# An antibody Fv against an Smr domain-containing protein

An arginine in a loop, between a glycine and a leucine, is the most distinctive residue of this site on the Smr domain-containing protein from an Acidobacteriota bacterium. In the starting antibody Fv, side chains from both the heavy and light chains meet it. All structures and outcomes here are computed, and no change in binding has been measured at the bench.

Target sequence: MKAAPAVGDRVRVQDLSTPGTVSSLLDDDHLQVEVGRLRMRVRKDEVRVLGSASVPPAFSKSRVSGKVEVSGDTVDAPAEINVIGSTAEEACEQVDKFLDQAYLAGRARLRIIHGHGKGILRTSLHEMFTSHPHVEKFYSAPPNEGGAGATIVELKV

Starting design: VH: EVQLVESGGGLVQPDGSLRLSCAVSGYSVLGDYIHNWIRQTPGKGLEWVASVLSPRAIAYNPSVKGRITISRDGSKNTFYLQMNSLRAEDTAVYYCAKADRVSPSAGLDVWGQGTLVTVSS VL: DIQLTQSPSSLSASVGDRVTITCRASKSLSSNGKNALNWYQQKPGRAPKLLIYAASSLQSGVPSRFSGSGSGTDFTLTISSLQPEDFATYYCQQSLNEPLTFGQGTKVEIK

Residues are numbered sequentially along each chain, not by an antibody scheme. Each trial is made from, and compared with, the running best, initially the starting design.

## The arginine loop and the light-chain edge

Trial 1, light E98Y, replaces a CDR-L3 glutamate that forms a salt bridge with target R37. The substitution is expected to hurt binding, and the variant has no reliably modelled complex. Tyrosine cannot balance the arginine's charge, which may explain the loss.

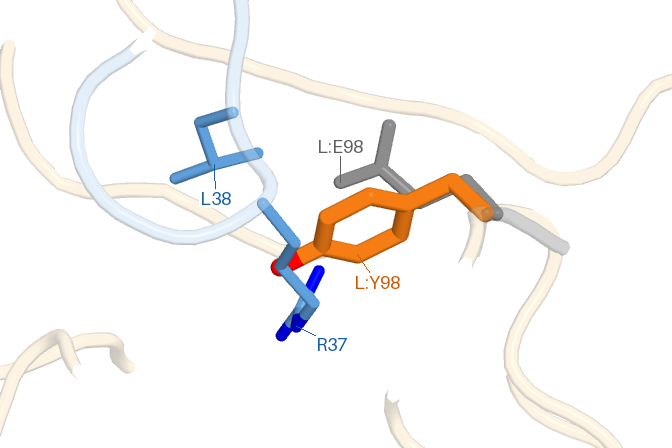
Light E98Y, overlaid on the earlier pose near target R37 and L38, with the old side chain gray, the new one orange and target residues blue. Here and below, any dashes link polar atoms that lie close in one sampled model; the text follows the consensus of the predictions, so the two can differ.

In trial 2, light K34R alters a CDR-L1 lysine that hydrogen bonds to the backbone of target L155. This too is expected to hurt, and the placement of the Fv becomes uncertain. The charge is conserved, so the broader guanidinium group may simply fit less well than lysine's compact tip.

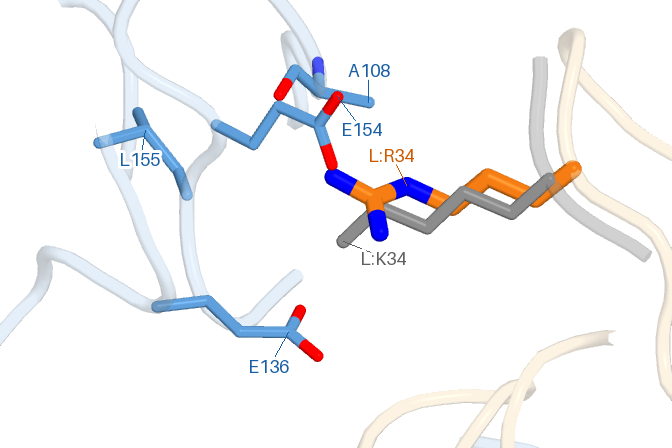
Light K34R, overlaid on the earlier pose near target A108, E136, E154 and L155.

Trial 3 makes heavy A59G in CDR-H2, where the alanine only grazes target L38. The change is expected to hurt and leaves no dependable pose. So faint a contact hardly explains this, although glycine might loosen the local backbone.

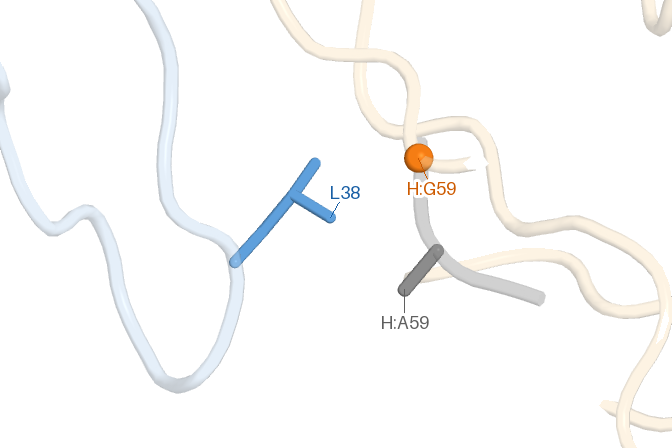
Heavy A59G beside target L38.

Trial 4 combines heavy N36D/light E98K. Both original residues engage target R37, the asparagine by a hydrogen bond and the glutamate by its salt bridge. Together the substitutions are expected to hurt, with no convincing complex emerging. Lysine could repel R37, and both variants at light 98 give up the acid, but the effect of heavy N36D cannot be separated.

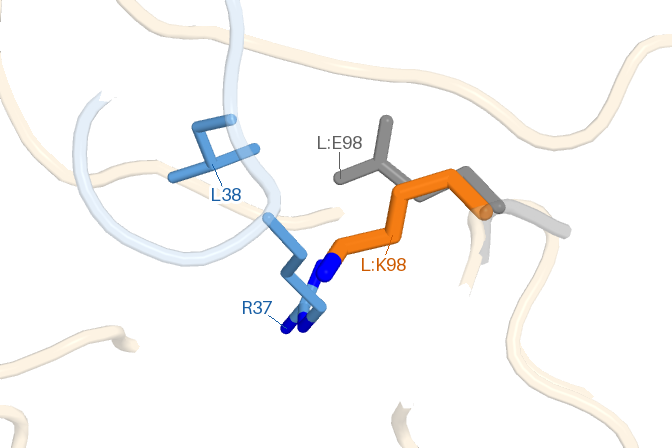
Light E98K, overlaid on the earlier pose near target R37 and L38.

Light N32H/Y53T, in trial 5, changes an asparagine resting against target A108 and a framework tyrosine lying against target E136. The pair is expected to hurt, and the binding arrangement is again unresolved. Histidine may crowd its site or threonine may fall short of E136. The starting design remains the running best.

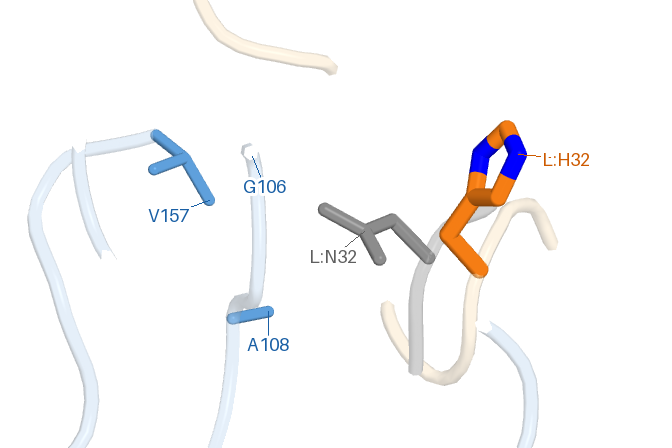
Light N32H, overlaid on the earlier pose near target G106, A108 and V157.

## The heavy chain around target S17 and T18

Trial 6, heavy D32E, lengthens a CDR-H1 aspartate that hydrogen bonds to the side chains and backbone of target S17 and T18. The substitution is expected to help and enters the running best. Glutamate keeps those bonds while adding packing against target L16 and S17. Its extra methylene probably lets it lie along the loop with its carboxylate still engaged.

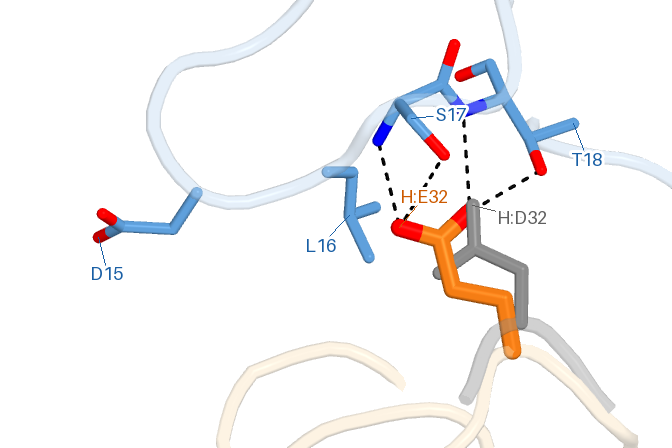
Heavy D32E with target D15, L16, S17 and T18.

Trial 7 pairs heavy R56M/V102Y. The arginine lies against target M40 and forms a salt bridge with target E46, while the valine contacts target T18 and V35. This combination is expected to hurt badly, and no trustworthy pose results. Methionine forfeits the charge pair and tyrosine may overfill the valine's space, so either could be responsible.

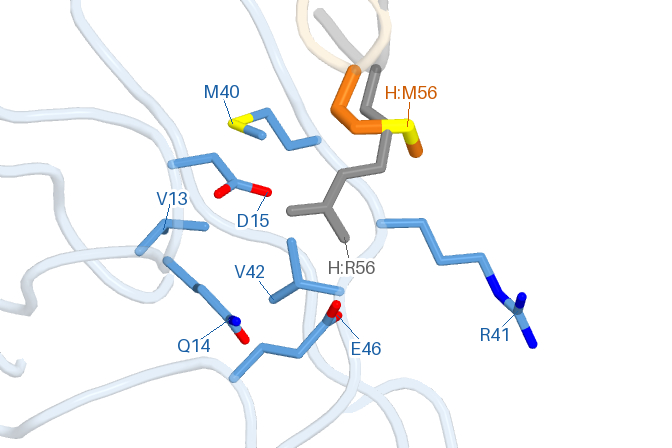
Heavy R56M, overlaid on the earlier pose near target D15, M40, R41 and E46.

## The CDR3 loops and CDR-H1

In trial 8, light N97G removes a CDR-L3 side chain with no lasting contact to the target. Predicted binding is essentially unchanged, and the substitution is not kept. Glycine makes no contact either, suggesting that this side chain contributes little.

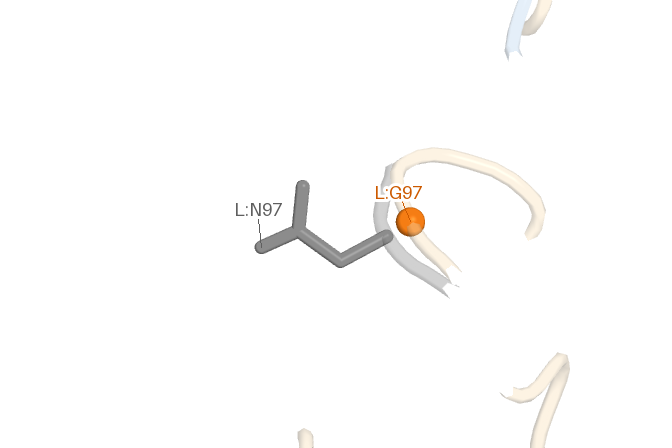
Light N97G, with no target residue near enough to draw.

Trial 9 makes heavy A99D/light N97G, at positions where neither original residue consistently meets the target. The pair is expected to help, and both substitutions are carried forward. Heavy D99 forms a salt bridge with target R37, while light G97 remains out of contact. Nearby, heavy I34 gains packing on R37, heavy S51 takes up contact with target L38 as heavy L53 loses it, and heavy S105 hydrogen bonds to the backbone of target V157. Since light N97G alone was neutral, the aspartate and its charge pairing probably account for the gain.

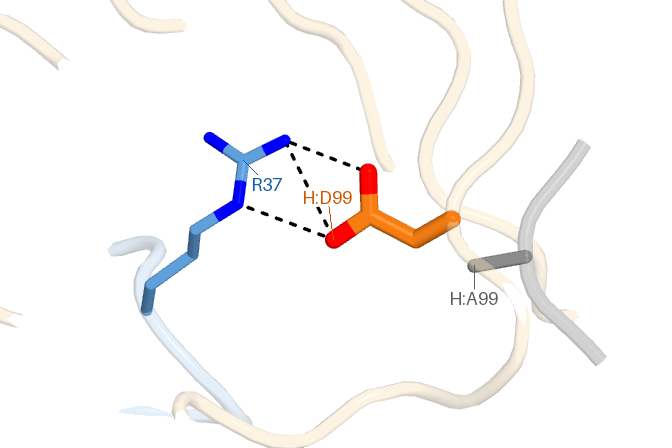
Heavy A99D beside target R37.

Trial 10, heavy E32S, shortens the glutamate that lies along target L16 and S17 and hydrogen bonds to S17 and T18. It is expected to hurt considerably. Serine keeps the side-chain hydrogen bonds but loses the backbone bonds and the packing. The Fv also moves, parting heavy R101 from target E136 and heavy S103 and S105 from target V157. The predicted order of glutamate, aspartate, then serine suggests that both reach and a carboxylate help anchor this loop.

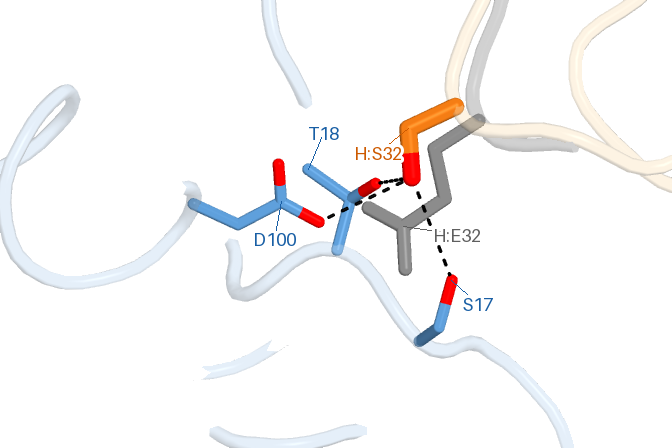
Heavy E32S, with the previous binder overlaid on the new pose, near target S17, T18 and D100.

Light P99Q, in trial 11, replaces a CDR-L3 proline that has no persistent target contact. The substitution is expected to help and joins the running best. Glutamine also stays clear of the target, but neighboring light E98 gains hydrogen bonds to target R37, including a backbone-to-backbone bond, and packs against target L38. Light K34 loses a contact with target A108. Removing the proline ring plausibly frees CDR-L3 to settle against the arginine loop.

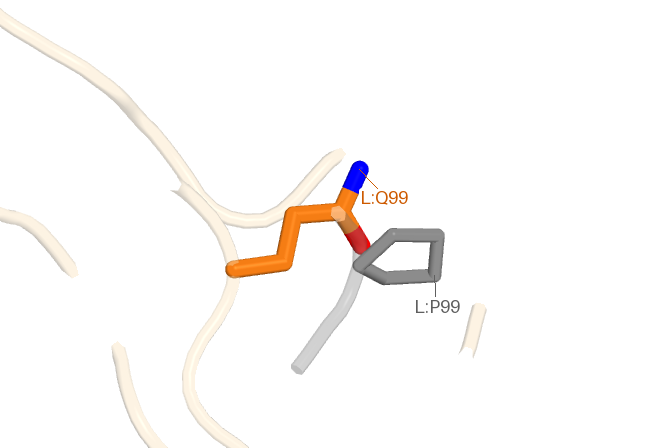
Light P99Q, with no target residue within drawing range.

## CDR-H2 and the target surface from V35 to M40

Trial 12 is heavy A57V, at an alanine that brushes target L38, R39 and M40. It is expected neither to help nor to hurt, and the alanine is retained. Valine packs against L38 and M40, and heavy R56 gains a hydrogen bond to the backbone of target R41. These added contacts bring no predicted benefit, for reasons the structure leaves unclear.

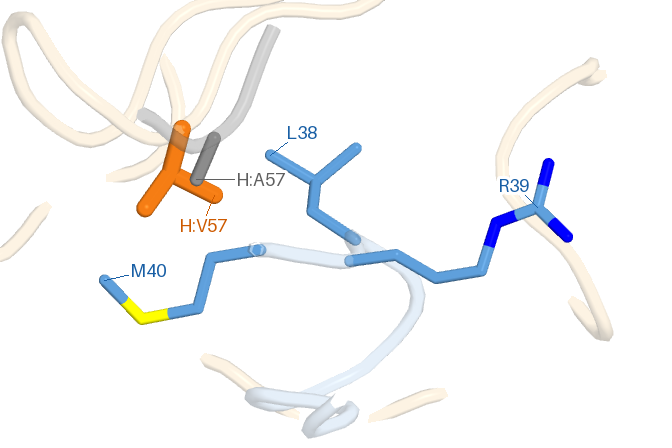
Heavy A57V with target L38, R39 and M40.

Trial 13 combines heavy S54G/light Y53L, whose original residues make only glancing contact with target M40 and E136, respectively. The substitutions are expected to hurt. Neither new residue holds a contact, the Fv repositions, and light E98 loses its backbone-to-backbone bond with target R37. These peripheral residues may help orient the Fv. Both replacements of light Y53 fare poorly, but neither is tested alone.

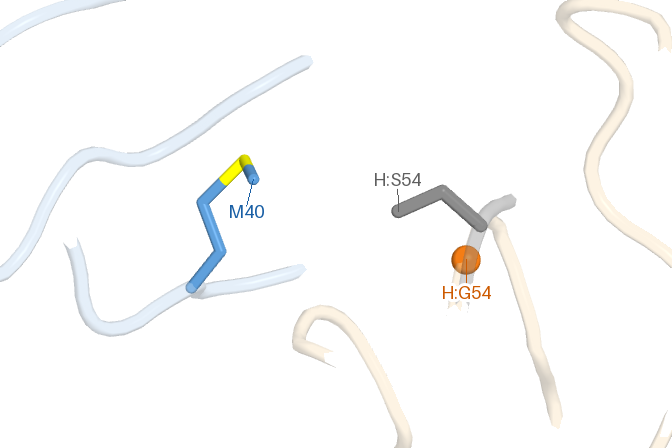
Heavy S54G beside target M40.

In trial 14, heavy L53I/light L100F changes leucines that rest against target V35 and R37, respectively. The pair is expected to hurt severely, and the complex can no longer be modelled with confidence. Although both positions stay hydrophobic, isoleucine's earlier branching or phenylalanine's bulk could spoil a close fit.

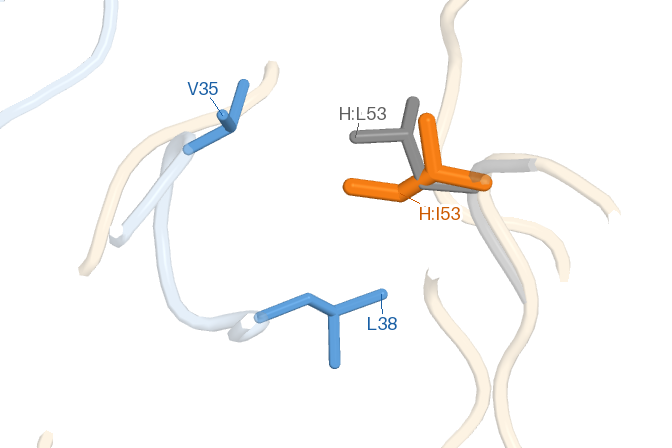
Heavy L53I, overlaid on the earlier pose near target V35 and L38.

Trial 15, heavy S51D, places an acid where serine hydrogen bonds to target R37 and contacts target L38. It is expected to hurt greatly. Aspartate forms a salt bridge with R37 and keeps the L38 contact, but the Fv is displaced, and light E98 loses its backbone-mediated bonds to R37 and its packing on L38. With heavy D99 and light E98 already nearby, another carboxylate may concentrate too much charge in a confined space.

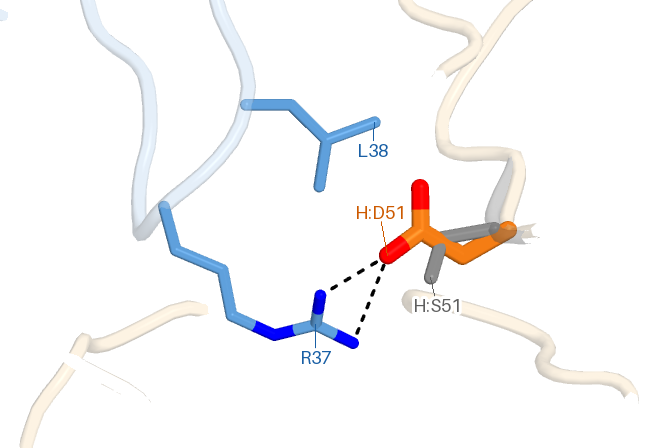
Heavy S51D, with the previous binder overlaid on the new pose, near target R37 and L38.

## The interface as a whole

The best design overall comes from trial 11 and carries heavy D32E/A99D and light N97G/P99Q. Its interface is confidently modelled, and it is predicted to bind far better than the starting design.

Final design: VH: EVQLVESGGGLVQPDGSLRLSCAVSGYSVLGEYIHNWIRQTPGKGLEWVASVLSPRAIAYNPSVKGRITISRDGSKNTFYLQMNSLRAEDTAVYYCAKDDRVSPSAGLDVWGQGTLVTVSS VL: DIQLTQSPSSLSASVGDRVTITCRASKSLSSNGKNALNWYQQKPGRAPKLLIYAASSLQSGVPSRFSGSGSGTDFTLTISSLQPEDFATYYCQQSLGEQLTFGQGTKVEIK

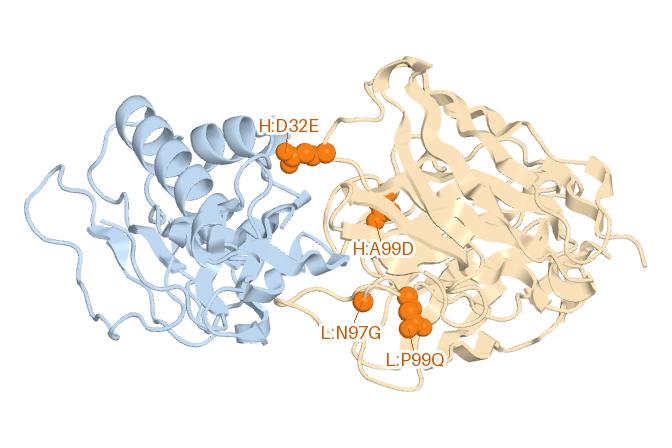
The final complex, with the target pale blue, the binder pale orange and side chains that differ from the start as orange spheres.

The predictions favor a binder that surrounds target R37, with an aspartate at heavy 99, a small neutral serine at heavy 51, and glutamate at light 98. Glutamine is preferred to proline at light 99, apparently because it lets the adjacent backbone bond to the target. At target S17 and T18, the favored partner is a long acidic side chain at heavy 32, and at the L155 backbone it is lysine at light 34.

The modelled interface also rests on heavy R56 and R101 pairing with target E46 and E136, heavy S103 and S105 bonding to target V157, and aliphatic residues at heavy 34, 53 and 102 and light 100 covering target V35, R37 and L38. These are reasonable to retain, though none is tested singly. The predictions argue against an extra acid at heavy 51, serine at heavy 32, arginine at light 34, glycine at heavy 59, and loss of the glutamate at light 98.